Mutating an antibody Fv against a bacterial sulfur carrier protein

The target was the sulfur carrier subunit of bacterial molybdopterin synthase, an enzyme of molybdenum cofactor synthesis. Its sequence was: MTVKVRFFAVLRERTGVSSTVLTFEGSPSVHEAWQLLQQQYPVLGPFSECVTFAVNREYVNQHHRLHDGDELALIPPVSGGCDREVQ

The binder was an antibody Fv, which began as: VH: EVQLQQSGAELVKPGASVKISCKASGYTSIFIYDNWVKQSRGKSLEWIGYINPSLGKTNYNQRFKGKATLTVDKSSSTAYIQLNSLTSEDSAVYYCARIVIEESTGMAYWGQGTSVTVSS VL: DIVMTQTTSSLSASLGDRVTISCRASQDVSDLVNWYQQKPDGTVKLLLYYTSTLQSGVPSRFSGSGSGTDYSLTISNLEPEDIATYYCQQSKYSPFTFGGGTKLEIK

Backbone model:
């Protein structure tokens, strides 16, 4: 199965690409795809706790199962960042 | 290409409420944050809050809780701010501003501003 | 609240000059700083986000730098259309506060 991955805004800048393709056997979770992406693009590591996910233009959590032809969007933080301070 | 069109100027009495609209055209995305910003005459910009209707997420500047309520009508691509219990301190220009996260993490699109004047 | 301080409220410079506008945060904001231009007619435009990332359609004579608490906007080769007020904004901690602004005039 294949999943198209989209990098938005600062993630696009840091990876140097707007998209990539992942190939899996079986039906991976978003979490599993995210782990693989961080291995392929170590520059994503600092965002590991604050990236939001969408599949086929719908927000999902990390447990969401991916299917062949899905589009996974990686959405960087717009506010709060990865280490939000209590106010 | 995104354009934000705000409703017209408001002249109101103290204690009244107003509701300002901000209609988006030209681009539709679920990856948006619609922000509102206040600017009193001759003063700096002041962030009021944002709404992301797809996440069901709002975030308010604590100074505006109880004063401002942010809503969105998805079917008309229109965001709203309601300002309650108006005083002369609320006289300002109110801007809507949109983050389209596919493009940037800053407020890339701004409405023209809506002047609110509170006078007796 | 995070205070964003632009100590220079007004700046006068000549066409072709290079100017730097400073912005200091009251605590570390981890490069989550945006810069905006407000023209005299009230029109607002995003120049930079995430400290140094240039917004699409913004001329390359605008650049940003900084880290931690200290951030700056640099405008090289000033042009007449650069007459505006420039605001920094942090977006790490709610409320996402703006600086007081720096009004740029060209002699």
């Amino acid at each position: 199965m294949t999943v198209k991955v989209r990098f938005f805004a600062v993630l696009r800048e840091r990876t140097g690409v707007s998209s990539t393709v992942l190939t899996f056997e079986g039906s991976p979770s978003v979490h599993e795809a995210w782990q693989l992406l961080q291995q392929q693009y170590p520059v994503l590591g600092p965002f590991s706790e604050c990236v939001t996910f969408a599949v086929n233009r719908e927000y999902v959590n990390q447990h969401h199962r991916l299917h062949d032809g899905d589009e996974l969007a990686l959405i960087p933080p717009v506010s709060g960042g990865c280490d939000r301070e209590v106010q | 290409e995104v354009q934000l069109q705000q409703s017209g100027a408001e002249l109101v009495k103290p204690g009244a409420s107003v509701k300002i609209s901000c209609k988006a055209s030209g681009y539709t995305s679920i990856f948006i944050y619609d922000n509102w910003v206040k600017q009193s005459r001759g003063k700096s910009l002041e962030w009021i809050g944002y709404i992301n209707p797809s996440l069901g997420k709002t975030n308010y500047n604590q100074r505006f809780k109880g004063k401002a309520t942010l809503t969105v009508d998805k079917s008309s691509s229109t965001a709203y701010i309601q300002l309650n219990s108006l005083t002369s301190e609320d006289s300002a220009v109110y801007y809507c501003a949109r983050i389209v996260i596919e493009e940037s993490t800053g407020m890339a699109y701004w409405g023209q501003g809506t002047s609110v004047t509170v006078s007796s | 609240d995070i205070v964003m301080t632009q100590t220079t409220s007004s700046l006068s410079a000549s066409l072709g000059d290079r100017v730097t506008i400073s912005c200091r945060a009251s605590q570390d904001v981890s490069d989550l700083v945006n810069w905006y231009q407000q023209k005299p007619d009230g029109t607002v435009k995003l120049l930079l986000y995430y400290t140094s990332t240039l917004q699409s359609g913004v001329p390359s004579r605008f650049s940003g730098s900084g880290s931690g608490t200290d951030y700056s906007l640099t405008i090289s080769n000033l042009e007449p259309e650069d007459i505006a007020t420039y605001y920094c904004q942090q977006s790490k901690y709610s409320p996402f506060t703006f600086g007081g602004g720096t009004k740029l005039e060209i002699k």

The site spanned a helical stretch from Val10 to Arg14, strand residues Arg6, Phe8, Ala54 and Ile75, and loop residues Ala9, Arg57, Tyr59 and Pro76 to Asp83. Numbering is sequential along each chain. Antibody residues are labelled heavy or light, and unlabelled residues belong to the target.

All structures and outcomes here were computed, and none was measured in an assay. Each variant was built on the incumbent, the best design up to that point, and compared with it.

The first variant, heavy G56D, was expected to help and became the incumbent. Neither glycine nor aspartate at this CDR-H2 position touched the target consistently, so the contacts did not explain the gain.

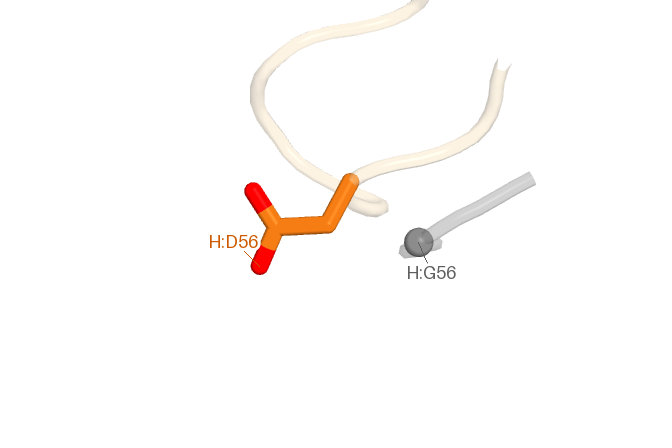
Heavy G56D, with the old side chain gray and the new one orange; target residues, blue in these close-ups, are too distant to be drawn here. Throughout, dashed lines are the polar contacts of just the one model drawn; a bond that most other predictions lack is treated as absent in the text.

Heavy S29F/K57S/E102Y was expected to hurt badly and was discarded. The complex could not be modelled reliably. Heavy Ser29 had only grazed Arg57, and heavy Lys57 had no lasting contact. Heavy Glu102 in CDR-H3, however, had formed salt bridges with Arg6 and Arg57, rested against Phe8 and hydrogen-bonded through its backbone to Ala9 and Arg12. Losing its charge was the likeliest cause.

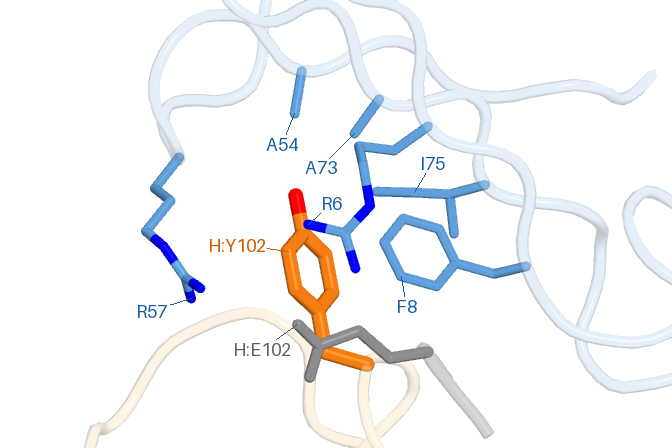
Heavy E102Y, with target residues including Arg6, Phe8 and Arg57.

Heavy I30T/E103N with light T53R was expected to help, and all three mutations were kept. Heavy Ile30 had leaned on Arg57, whereas threonine made a backbone hydrogen bond to Tyr59. Heavy Asn103 preserved the glutamate's backbone bond to Arg12. In CDR-L2, light Arg53 still lay against Glu13 but added a salt bridge that threonine could not make. That pairing plausibly contributed, though it was not tested alone.

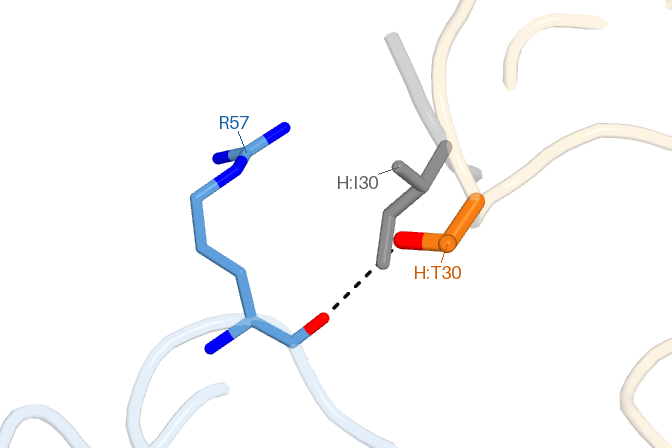
Heavy I30T beside target Arg57.

For heavy N59G/S104T with light L32G, the expectation was that it would hurt considerably, and the incumbent stood. Heavy position 59 had no stable contact either way, and heavy position 104 stayed peripheral. Light Leu32 in CDR-L1 had nestled against Val10 and Gly80, and glycine, lacking a side chain, reached neither. Light Tyr50 also lost its hydrogen bond to Arg14. The missing leucine may have left this edge poorly supported.

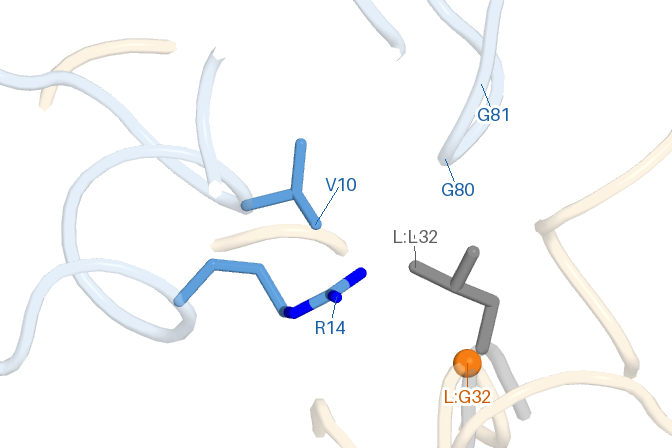
Light L32G, with target Val10, Arg14, Gly80 and Gly81.

Heavy F31V/Y50V with light S94Y was expected to hurt severely and was dropped. No dependable pose emerged. Heavy Phe31 in CDR-H1 had covered a largely hydrophobic patch formed by Phe8, Ala54, Arg57, Tyr59 and Ile75, while heavy Tyr50 had pressed on Val78. Valines were probably too short to replace these rings. Light Ser94 had made no regular contact.

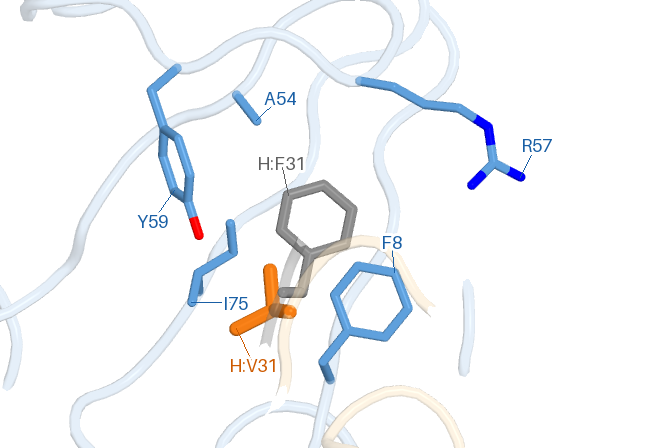
Heavy F31V, with target Phe8, Ala54, Arg57, Tyr59 and Ile75.

The single mutation heavy Y33T was expected to hurt a great deal and was not kept. Threonine still touched Val78, as tyrosine had, but heavy Thr105 lost Val78 and heavy Leu55 lost Thr52. The large CDR-H1 ring may therefore have supported neighbouring loops as well as meeting the target.

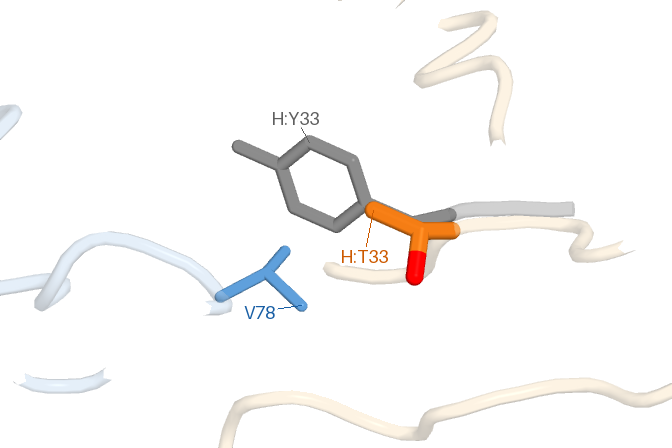
Heavy Y33T beside target Val78.

Next came heavy N52E/G106A with light K92R, which was expected to help and replaced the incumbent. Heavy Glu52 retained the asparagine's hydrogen bond to Tyr59, and heavy position 106 remained out of contact. In CDR-L3, light Lys92 had merely brushed Ser79, Gly80 and Gly81, whereas arginine formed a salt bridge with Asp83. Its longer reach may have offset the loss of a backbone bond between light Ser91 and Gly80, although the mutations could not be credited separately.

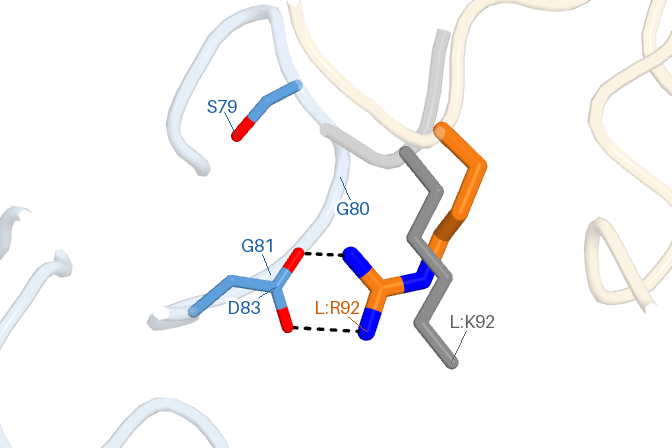
Light K92R, with target Ser79, Gly80, Gly81 and Asp83.

Heavy S104Y with light S30L/R92H was expected to hurt markedly and was set aside. Heavy Tyr104 gained packing against Ala9 and Glu13 and a hydrogen bond to the latter, while light Leu30 lost the serine's faint touch on Arg14. Light His92 traded the Asp83 salt bridge for a backbone bond to Gly80. The pose moved, and heavy Glu102 parted from Arg6 and Phe8. The new contacts apparently could not make up for these losses.

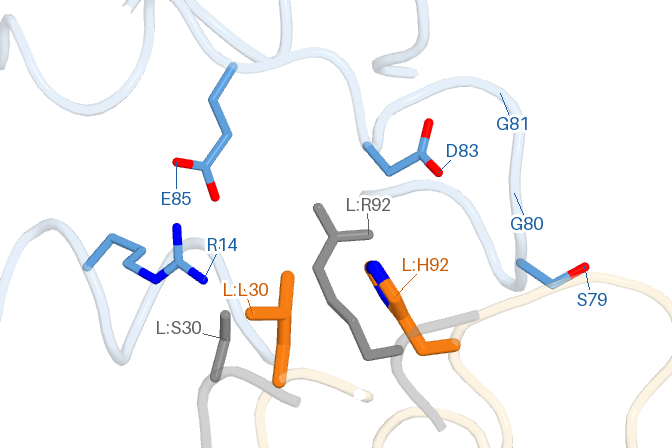
Light R92H and S30L, with target residues including Arg14, Gly80 and Asp83.

Heavy F31S/E102L with light Y49N was expected to hurt greatly, so the incumbent remained. The model found no trustworthy placement. Serine removed the ring that covered the patch around Phe8, and leucine removed the charge that paired with Arg6 and Arg57. Either might have sufficed. Light Tyr49, a framework residue, had only skimmed Arg12 and Glu13.

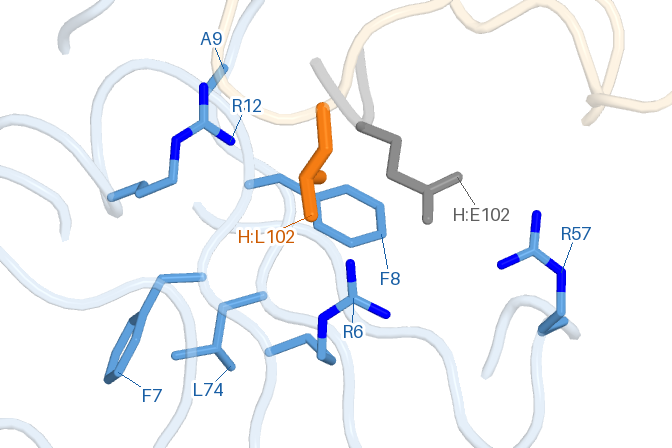
Heavy E102L laid onto the incumbent's pose, with target residues including Arg6, Phe8, Arg12 and Arg57.

The variant heavy I32V/S54M with light F96L was expected to help and was carried forward. Heavy position 32 stayed off the target, and heavy Met54 lay against Tyr59 as serine had, offering the ring more nonpolar surface. Light Phe96 had packed against Val78 and Ser79, but leucine scarcely reached Val78. Meanwhile heavy Ile99 gained contact with Val78, and light Ser91 recovered its bond to Gly80. The smaller light residue perhaps let this target loop settle, but no mutation was isolated.

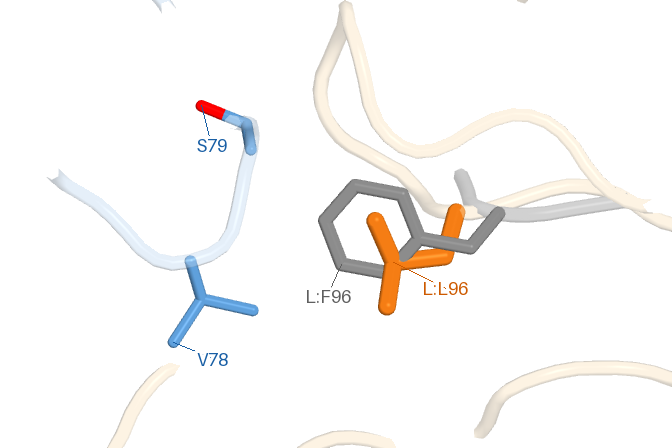
Light F96L, with target Val78 and Ser79.

With heavy E102I/T105M and light Y50N, the design was expected to be hurt severely, and it was abandoned. Its pose was too uncertain to interpret. Isoleucine could not reproduce heavy Glu102's salt bridge with Arg6. Also at stake were heavy Thr105's contact with Val78 and light Tyr50's packing against Glu13 and hydrogen bond to Arg14.

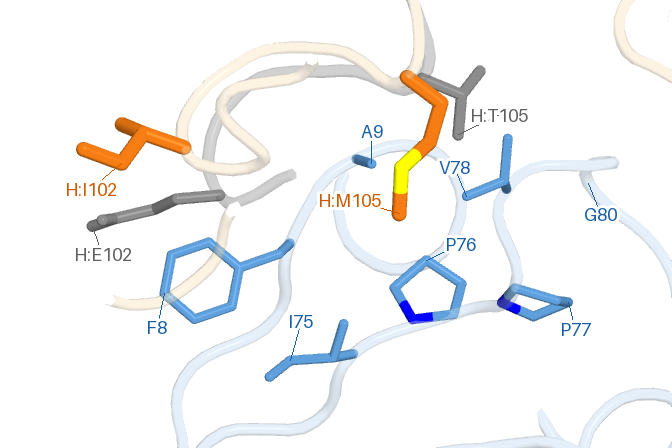
Heavy E102I and T105M, with target residues including Phe8, Ala9, Pro76 and Val78.

Heavy I99V/I101W with light L96A was expected to hurt substantially and went no further. No credible complex was predicted. In CDR-H3, heavy Ile101 had fitted against Phe8, Ile75 and Pro76, where tryptophan may have been too bulky. The other two mutations shortened side chains beside Val78, possibly leaving a gap.

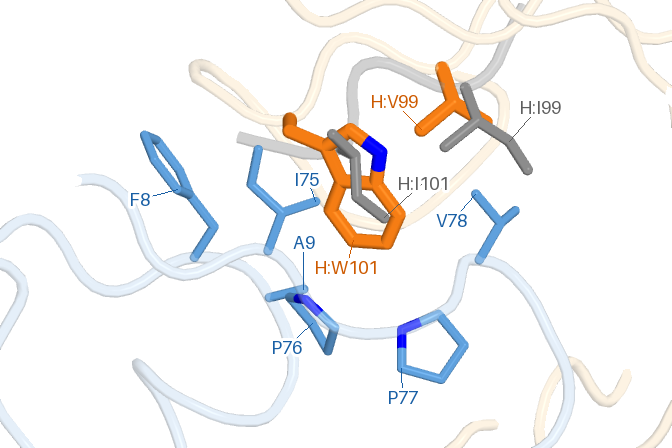
Heavy I101W and I99V, with target residues including Phe8, Ile75, Pro76 and Val78.

Heavy F31L/L55K with light Y50E was expected to hurt sharply and was rejected. Heavy Leu31 reached only Ile75 of the phenylalanine's patch. Heavy Lys55 gave up the leucine's contact with Tyr59, which heavy Glu52 also lost. Light Glu50 exchanged the tyrosine's contacts for a salt bridge with Arg12, but sat near the like-charged Glu13. Lost packing and charge repulsion probably both mattered.

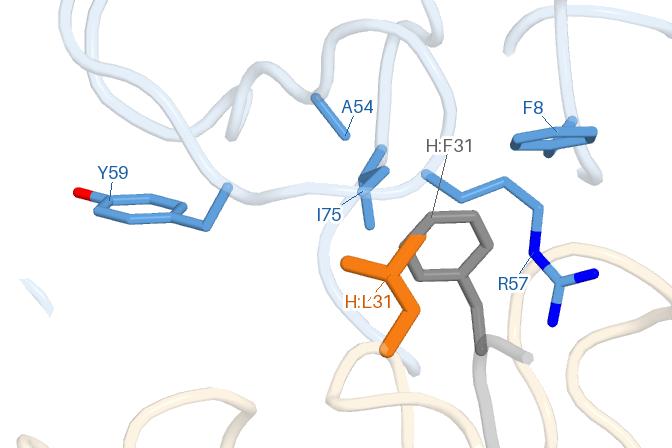
Heavy F31L, with target Phe8, Ala54, Arg57, Tyr59 and Ile75.

Heavy S104R with light Y49F/R53K was expected to hurt heavily and was not adopted. Heavy Arg104 grazed Ala9 as serine had, light Lys53 kept the packing and salt bridge with Glu13, and light Phe49 lost only marginal contacts with Arg12 and Glu13. These small differences did not account for so large a decline.

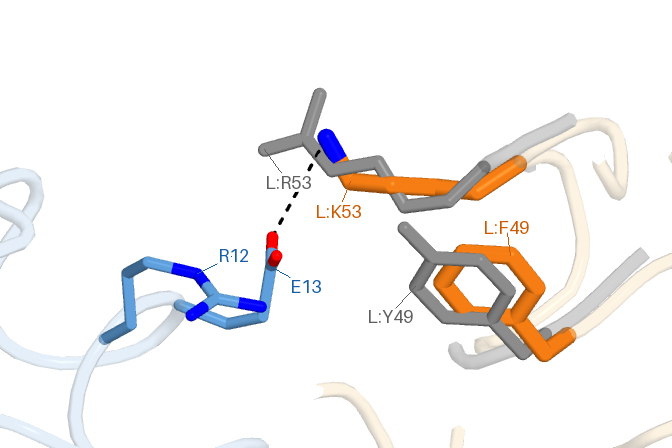
Light R53K and Y49F, with target Arg12 and Glu13.

On its own, heavy E102Y was expected to hurt badly, leaving the incumbent unchanged. Tyrosine kept the Phe8 contact and the backbone bond to Arg12, but lost the Arg6 salt bridge and the backbone bond to Ala9. Packing alone seemed insufficient here, consistent with the earlier variants carrying tyrosine, leucine or isoleucine.

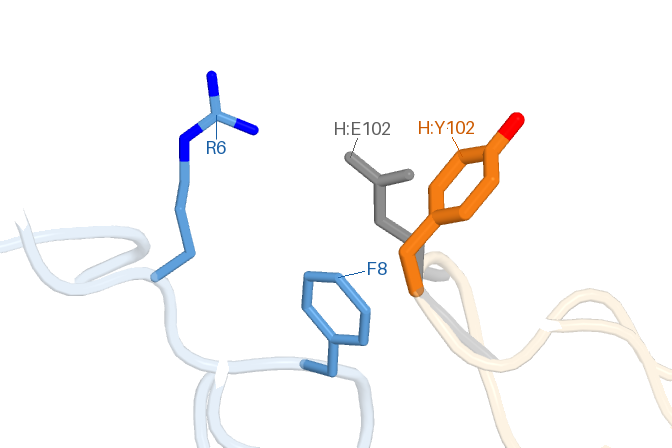
Heavy E102Y, with target Arg6 and Phe8.

Heavy S104Q/T105W with light R92S was expected to hurt considerably and was discarded. Heavy Gln104 brushed Arg12 instead of Ala9, and heavy Trp105 lay against Ala9 rather than Val78. Light Ser92 replaced the Asp83 salt bridge with a backbone bond to Arg84. The antibody shifted, separating heavy Glu102 from Arg6 and light Leu32 from Gly80. Added bulk, lost charge or both may have displaced it.

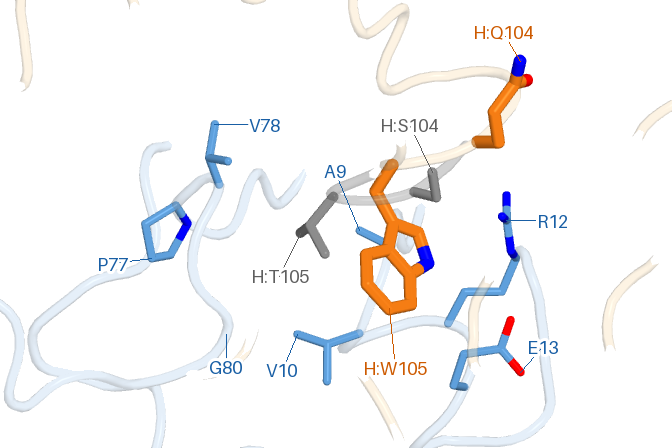
Heavy T105W and S104Q, with target residues including Ala9, Arg12 and Val78.

The best design carried heavy I30T/I32V/N52E/S54M/G56D/E103N/G106A and light T53R/K92R/F96L. It was predicted to be far better than the start, with a confidently modelled interface. Its sequence was: VH: EVQLQQSGAELVKPGASVKISCKASGYTSTFVYDNWVKQSRGKSLEWIGYIEPMLDKTNYNQRFKGKATLTVDKSSSTAYIQLNSLTSEDSAVYYCARIVIENSTAMAYWGQGTSVTVSS VL: DIVMTQTTSSLSASLGDRVTISCRASQDVSDLVNWYQQKPDGTVKLLLYYTSRLQSGVPSRFSGSGSGTDYSLTISNLEPEDIATYYCQQSRYSPLTFGGGTKLEIK

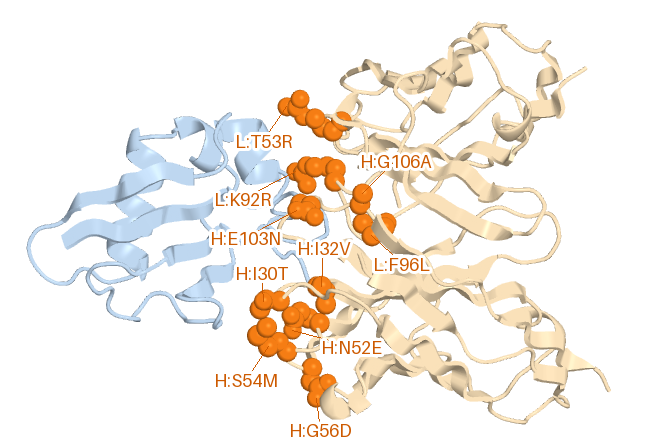
The final complex, with the target pale blue, the binder pale orange and side chains that differ from the start as orange spheres.

The predictions favored a nonpolar center flanked by complementary charges. The patch around Phe8 and Ile75 suited phenylalanine at heavy 31 and isoleucine at heavy 101. Val78 was met by heavy Tyr33, Tyr50, Ile99 and Thr105, and Tyr59 by a hydrogen bond from heavy Glu52 and packing from heavy Met54 and Leu55. Light Leu32 covered Val10 and Gly80, while light Tyr50 engaged Glu13 and Arg14. The favored charges were glutamate at heavy 102 for Arg6, and arginines at light 53 and 92 for Glu13 and Asp83.

The clearest things to avoid, each tested alone, were replacing heavy Tyr33 with a small residue and heavy Glu102 with an uncharged ring. Evidence from combined mutations also argued, less firmly, against shrinking heavy Phe31 or light Leu32, enlarging heavy positions 101, 104 or 105, removing the charge at light 92, or placing an acid beside Glu13.